# Reading a nanobody interface with a TnsA domain protein

The starting design is a nanobody set against a TnsA endonuclease N-terminal domain-containing protein from a Saprospirales bacterium.

Target: MKKTYSGTWKPKHPEKYKGDLNYIHYRSLWERNAFRYLDKASWVKWWNSEETVIPYICATDRKMHRYFVDLTIRTDTGRTLLVEIKPSHQTKPPKRKKLNEALGYMKNISKWKYAKKYCDEHGYEFQIWTEKELEAMGIKTMTTKFKISKTKTGKRIWKTLKKKI

Starting nanobody: QVQLQESGGGLVQAGGSLRLSCAASGSISDIIQYGWYRQAPGKQRELVAHSERGGYTDYADSVKGRFTISRDNAKNTVYLQMNSLKPEDTAVYYCNAVEFRKPANLDPYWGQGTQVTVSS

Computed backbone of the complex, before any changes:
């Protein structure tokens, strides 16, 4: 369990948040950074996280499930966006046919199919924001880490690493 | 759709100033944000500044107080005024624009870039 990548969050502009201010949770640092962006964004009239719920049938088990949408955003021009935050590699079929990755992809496709239909019925727009979209908006997706490594003579040195967050 | 053209790059001495321009053309009515990014050799492209519809602006910590993003909506042009330039500001500078379009995902537009070189 990666506890450092989830938590409760409080907006600096609670008037822009449409939902329960006591129960705002991020499930990744990408989400937390997106919350920080939306909180300050002048094109956002209101937003929330995991307040819009879409029932769907999952192709993997053919059972009803609930999709808690990552972000719902009302723009200054009256458009409503339902947004999934997802790494780009998880928006495509897995290249190696590993069962767990294939099942996860099928679950995502099921959720997104029903989300698109839900949006069409309500006059909303469904979008997927990957690292490409987040970075283009200035939302951080990378962090710097340091790791000890050794030279050929055995001397310890610090070595920098870039890591997606 | 949207085309972005940067200009104003060049060679400048440390402590000098440059003003970059980014002219936007095409279907620009749905653009929510313009931004300036830079990429130095061997580094990832990083945010320098962005300017949002509705007036919000933000800056990378490394450029705050030295750089100013601004817009001329009549000319559909975004500017980056760069003062007190340092050698570490040397990079290719890119303009981008962000819009939403149906039914596709958020679709950013990028310019081709303009080189800024700051000599010591």
């Amino acid at each position: 369990m990666k506890k450092t990548y989830s938590g409760t969050w409080k907006p600096k502009h609670p008037e822009k948040y449409k939902g329960d201010l006591n129960y705002i949770h991020y499930r990744s640092l990408w989400e937390r950074n997106a919350f920080r962006y939306l909180d300050k964004a002048s094109w956002v009239k209101w937003w929330n996280s995991e307040e819009t719920v879409i029932p769907y049938i999952c192709a993997t088990d053919r059972k009803m499930h609930r999709y808690f949408v990552d972000l719902t955003i009302r723009t200054d021009t009256g458009r409503t966006l339902l947004v999934e935050i997802k790494p780009s590699h998880q928006t495509k079929p897995p290249k190696r046919k590993k069962l767990n990755e294939a099942l996860g992809y099928m679950k995502n496709i099921s959720k997104w199919k029903y989300a698109k239909k839900y949006c069409d019925e309500h006059g909303y727009e469904f979008q997927i924001w990957t690292e490409k979209e987040l970075e283009a908006m200035g939302i951080k997706t990378m962090t710097t880490k340091f790791k000890i490594s050794k030279t050929k003579t055995g001397k310890r040195i610090w070595k920098t690493l870039k890591k997606k967050i | 759709q949207v085309q972005l053209q940067e200009s104003g790059g060049g060679l400048v001495q440390a402590g000098g100033s440059l003003r970059l321009s980014c002219a936007a053309s095409g279907s620009i009515s749905d653009i929510i944000q313009y931004g300036w990014y830079r990429q130095a050799p061997g580094k990832q492209r990083e945010l320098v500044a962005h300017s949002e519809r509705g007036g919000y602006t933000d800056y990378a910590d490394s450029v705050k107080g030295r750089f100013t993003i601004s817009r001329d909506n009549a000319k559909n042009t975004v500017y980056l005024q760069m003062n007190s330039l340092k050698p570490e500001d040397t990079a290719v500078y890119y303009c981008n624009a962000v819009e939403f379009r149906k039914p596709a995902n958020l679709d950013p537009y990028w310019g081709q870039g303009t080189q800024v070189t700051v000599s010591s």

Numbering runs sequentially along each chain, without an antibody scheme. The nanobody's CDR2 lies along the target's Ala41–Trp43 loop, where CDR1 also meets Trp43. CDR3 spans the target strands carrying Leu81 and Trp129 and the helix around Ala136. All structures here are predicted, and every binding outcome is computed from them, not measured.

## 1. G54D

Binder Gly54, in CDR2, only grazes target Ser42. What does an aspartate do here?

Prediction: a large loss. Asp54 hydrogen-bonds to Ser42, but neighbouring Arg53 loses its backbone bonds to target Ser42 and Trp43. The loop may need glycine's flexibility to sit well.

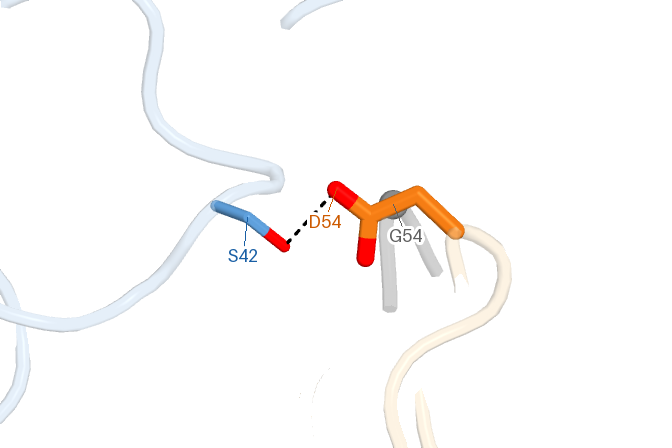
G54D beside target Ser42, with the old side chain gray, the new one orange and target residues blue. Dashes in these pictures mark polar contacts in a single prediction; the description keeps to bonds found in a majority of the models.

## 2. G55Y

The backbone of binder Gly55 hydrogen-bonds to target Ser42. How does tyrosine fare in this CDR2 position?

Prediction: the loss is large. The mutant cannot be placed reliably on the target, so no contacts explain it, though a bulky ring could distort the turn.

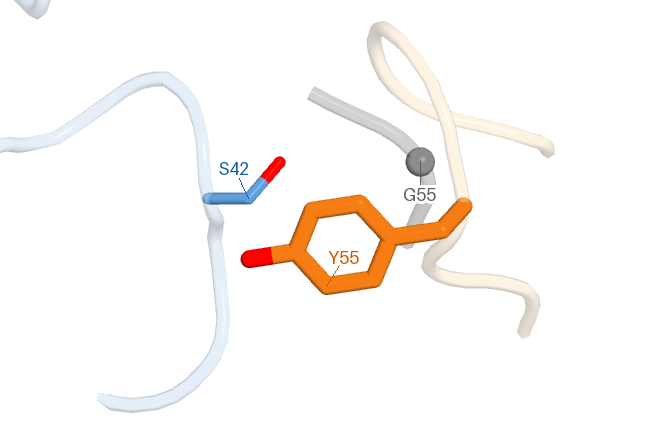
G55Y with target Ser42.

## 3. E52F

Binder Glu52, in CDR2, rests against target Ala41 and Trp43 and hydrogen-bonds to the Ser42 backbone. What if it becomes phenylalanine?

Prediction: a loss. The ring lies against target Tyr37 and Ala41, giving up Trp43 and the hydrogen bond. Nonpolar contact apparently cannot replace a carboxylate's hold on this loop.

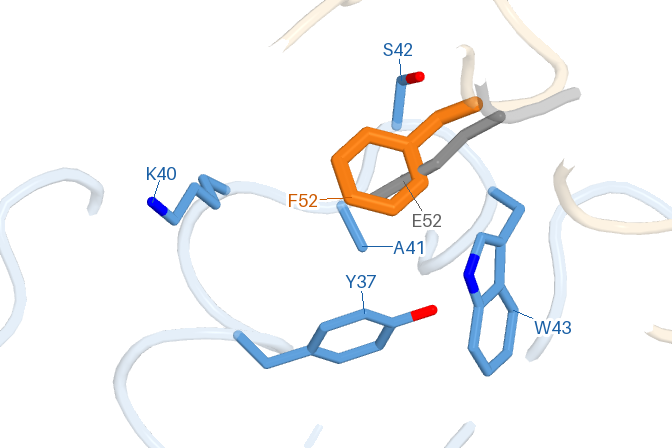
E52F among target Tyr37, Ala41, Ser42 and Trp43.

## 4. G55Q

Glutamine is slimmer and more flexible than tyrosine. What happens when it replaces binder Gly55, whose backbone bonds to target Ser42?

Prediction: this mutant suffers a large loss. Gln55 finds no lasting contact, and binder Arg53 loses its backbone bonds. Both swaps at 55 suggest a turn that depends on glycine.

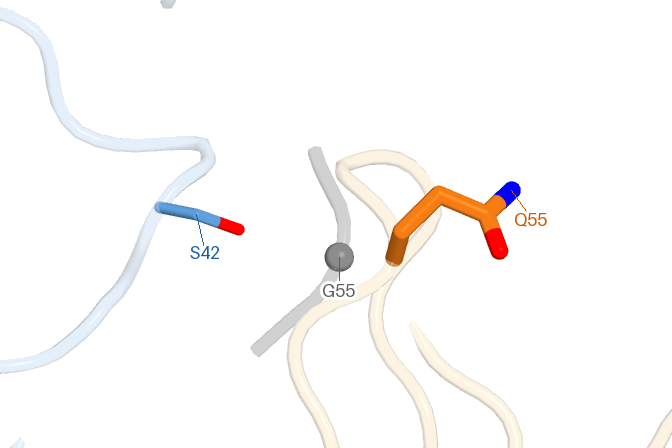
G55Q next to target Ser42.

## 5. R53M

Binder Arg53 holds target Ser42 and Trp43 through its backbone and forms a salt bridge with Asp76. How does uncharged methionine compare?

Prediction: a large loss, with no dependable placement of the nanobody. Methionine cannot pair with Asp76, so the charge probably helps anchor CDR2.

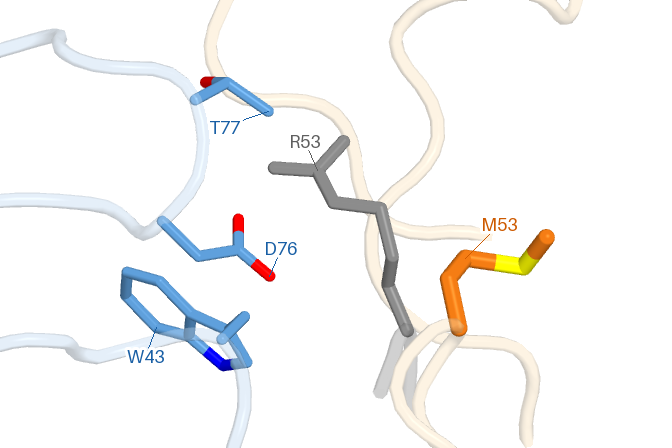
R53M near target Trp43, Asp76 and Thr77.

## 6. P108I

In CDR3, binder Pro108 sits against target Ala136. What follows from a swap to isoleucine?

Prediction: a gain, making this mutant the current lead. Ile108 keeps Ala136 and reaches target Glu133, while binder Gln44 meets target Met142. The branched hydrocarbon probably covers the helix surface more fully than proline's compact ring.

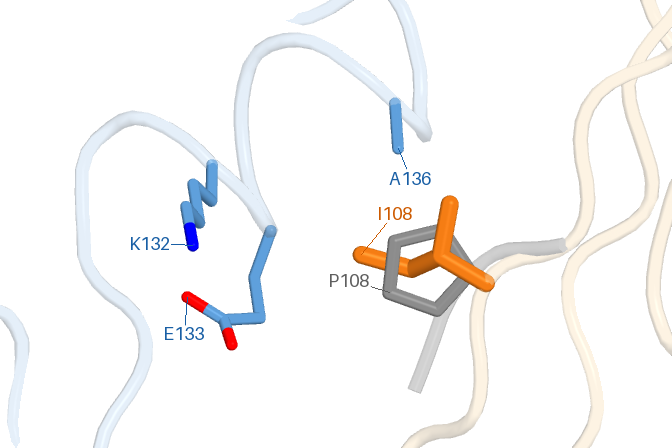
P108I with target Lys132, Glu133 and Ala136.

## 7. I32P

Binder Ile32, in CDR1, leans on target Trp43. How does the current lead respond to proline there?

Prediction: little change, and the swap is not kept. Pro32 still touches Trp43. Binder Asp30 adds contacts with target Thr77 and Arg79, while framework contacts with target Gly138 and Met142 lapse. A modest nonpolar residue seems sufficient.

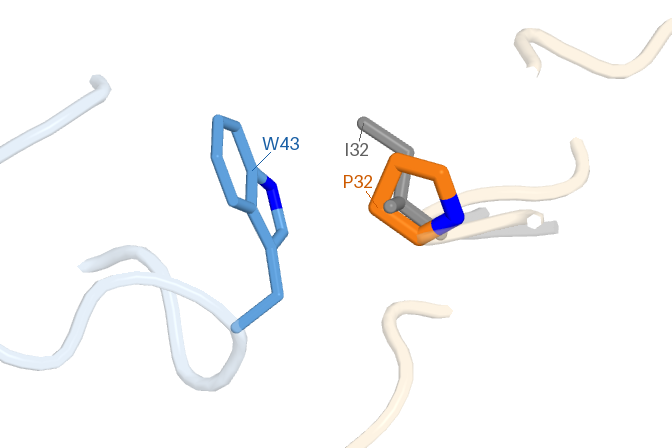
I32P beside target Trp43.

## 8. I32W

What if binder Ile32 instead becomes tryptophan, offering target Trp43 an aromatic partner?

Prediction: a large loss follows. Trp32 touches target Trp43, Thr75 and Arg79, but binder Asp30 loses its salt bridge to Arg79, and binder Arg53 its backbone bonds. The ring likely crowds its neighbours out of position.

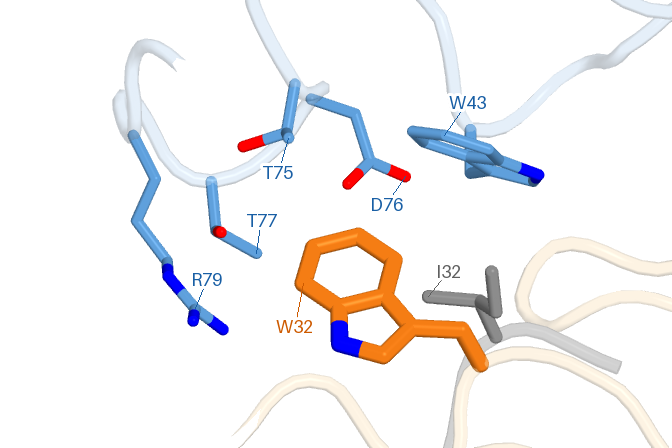
I32W among target Trp43, Thr75 and Arg79.

## 9. V98I

Binder Val98, in CDR3, nestles against target Ala136 and Met137. Does isoleucine's extra carbon matter?

Prediction: essentially no change, so valine stays. Ile98 touches the same residues, although binder Gln44 leaves target Met142. This hydrophobic patch appears to accept either size.

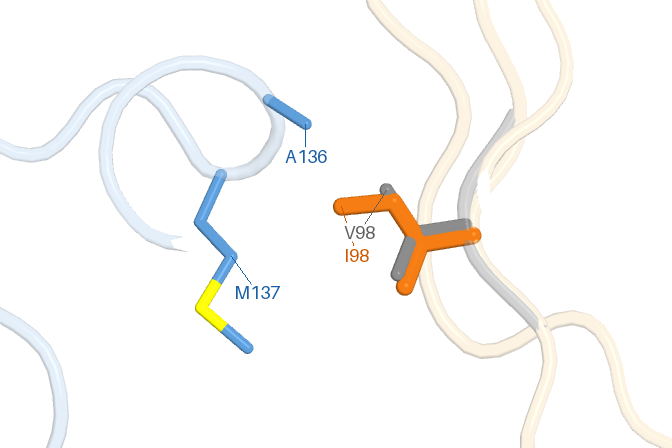
V98I with target Ala136 and Met137.

## 10. E52P

Binder Glu52 contacts target Ala41, Ser42 and Trp43. What does proline, which restricts the backbone, do in its place?

Prediction: it brings a large loss. Pro52 only brushes target Tyr37 and Trp43, and binder Arg53, Gly55 and Tyr56 lose their backbone bonds to Ser42. Proline removes the carboxylate and probably reshapes CDR2 as well.

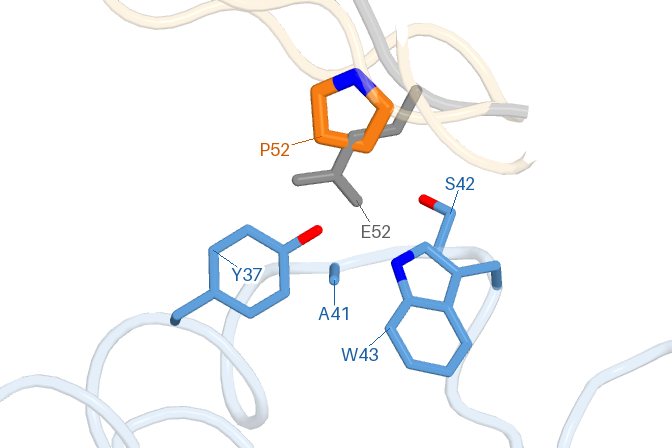
E52P near target Tyr37, Ala41, Ser42 and Trp43.

## 11. F100L

In the current lead, Phe100 of CDR3 presses against target Trp43, Arg79, Leu81 and Gln127, with a backbone bond to Arg79. How does the smaller leucine fare?

Prediction: a gain, and F100L joins P108I in the current lead. Leu100 retains just the backbone bond and the Leu81 contact, and binder Gln44 parts from target Met142. The contacts do not explain the gain; perhaps leucine fits with less strain.

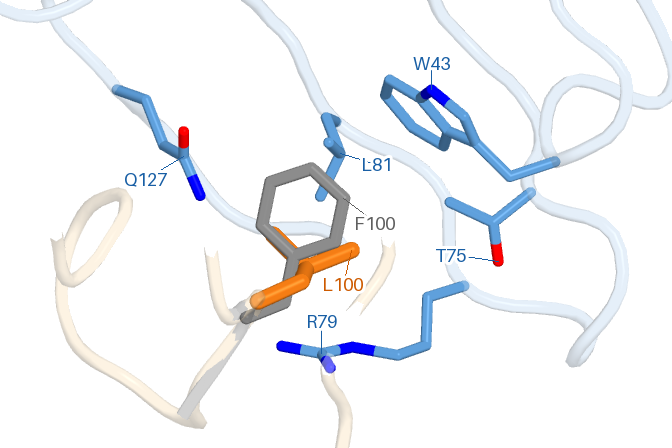
F100L among target Trp43, Arg79, Leu81 and Gln127.

## 12. R53K

Binder Arg53 pairs with target Asp76 while its backbone holds Ser42 and Trp43. What happens with lysine, which is also positive?

Prediction: the result is a loss. Lys53 keeps the salt bridge and touches Trp43, but backbone bonds from binder positions 53, 55 and 56 disappear. Binder Asp30 also leaves target Arg79 and lies near the like-charged Asp76. Arginine's shape seems to matter alongside its charge.

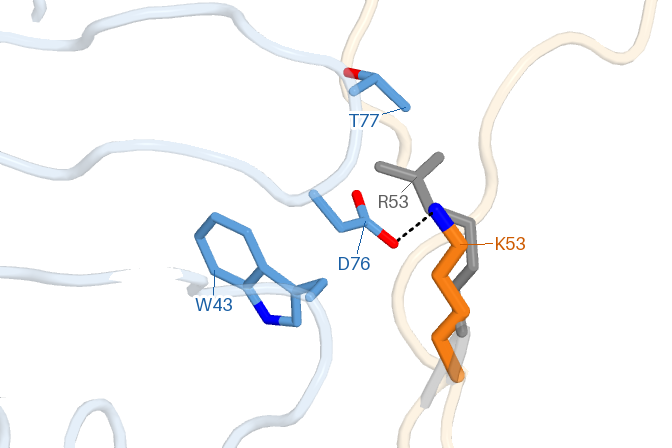
R53K with target Trp43, Asp76 and Thr77.

## 13. D58G

Binder Asp58, in CDR2, scarcely reaches target Lys40. What comes of removing its side chain?

Prediction: roughly no change, and the swap is set aside. Gly58 has no stable contact, binder Tyr56 gains a hydrogen bond to Lys40, and binder Ile108 slips off target Lys132. Position 58 looks peripheral.

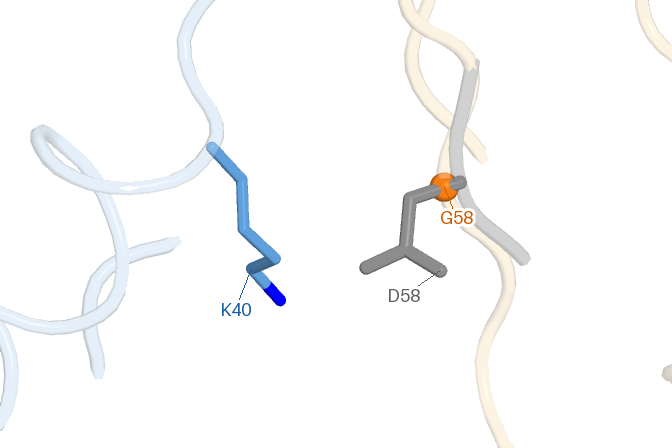
D58G beside target Lys40.

## 14. E52D

Binder Glu52 bonds to the target's Ser42 backbone between Ala41 and Trp43. What if the acid is one carbon shorter?

Prediction: about level, so glutamate remains. Asp52 keeps that bond and touches Ser42 and Trp43, suggesting that the carboxylate matters more than its reach. Binder Arg53 and Gly55 lose backbone bonds, perhaps offset by new contacts from binder Gln33 and His50 to target Tyr37. Losing those bonds is therefore not always costly.

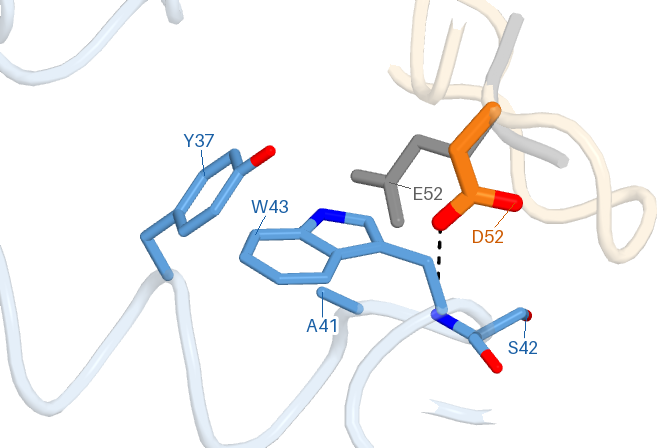
E52D among target Tyr37, Ala41, Ser42 and Trp43.

## 15. L106A

Binder Leu106, in CDR3, lies against target Trp129, Glu133 and Met137. What is the effect of trimming it to alanine?

Prediction: this mutant shows a loss. Ala106 hardly reaches target Gln127, Trp129 and Glu133. A methyl group is probably too small to fill the space between strand and helix.

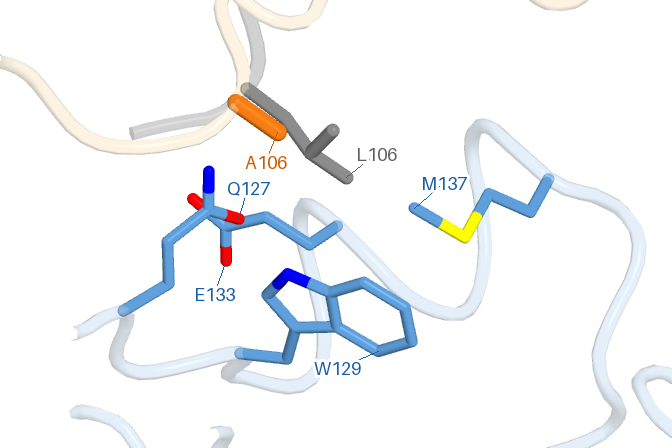
L106A near target Gln127, Trp129, Glu133 and Met137.

## 16. G54I

Binder Gly54 makes only glancing contact with target Ser42. How does hydrophobic isoleucine do there?

Prediction: a loss. Ile54 meets target Ser42 and Asp76, but binder Arg53 and Gly55 give up backbone bonds. As with aspartate, adding a side chain seems to shift the loop.

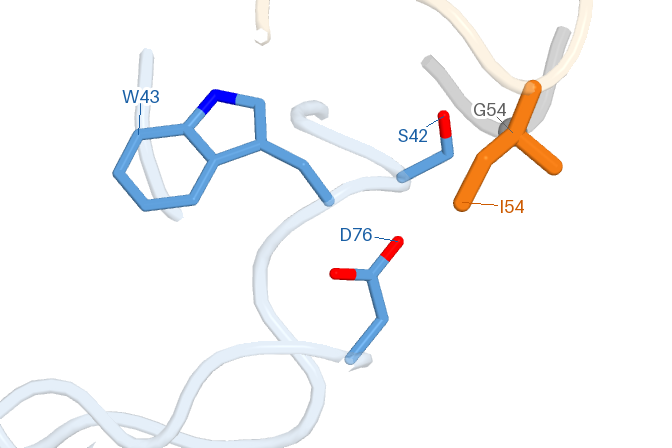
G54I with target Ser42, Trp43 and Asp76.

## What this target wants

The best design carries P108I and F100L. It shows a large predicted gain over the start, with a confidently modelled interface.

Final nanobody: QVQLQESGGGLVQAGGSLRLSCAASGSISDIIQYGWYRQAPGKQRELVAHSERGGYTDYADSVKGRFTISRDNAKNTVYLQMNSLKPEDTAVYYCNAVELRKPANLDIYWGQGTQVTVSS

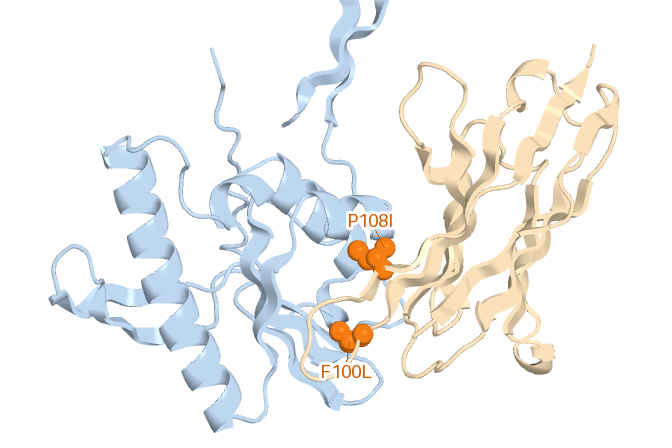
The final complex, with the target pale blue, the binder pale orange and side chains that differ from the start as orange spheres.

In CDR2, the predictions favor an acid at 52 for the target's Ser42 backbone, arginine at 53 for target Asp76, and glycines at 54 and 55.

Elsewhere they favor medium-sized nonpolar binder residues: isoleucine or proline at 32 against target Trp43, leucine at 100 against Leu81, and leucine at 106 against Trp129 and Met137. The target helix around Ala136 suits valine or isoleucine at 98 and isoleucine at 108. Binder Gln33, Tyr37 and Asn96 also hydrogen-bond to that region's backbone, though no swap tests them.

The predictions argue against side chains at 54 or 55, phenylalanine or proline at 52, methionine or lysine at 53, tryptophan at 32 and alanine at 106. Fit appears to count for more than added contact, since Trp32 touches more of the target and fares much worse, while Leu100 touches less and fares better.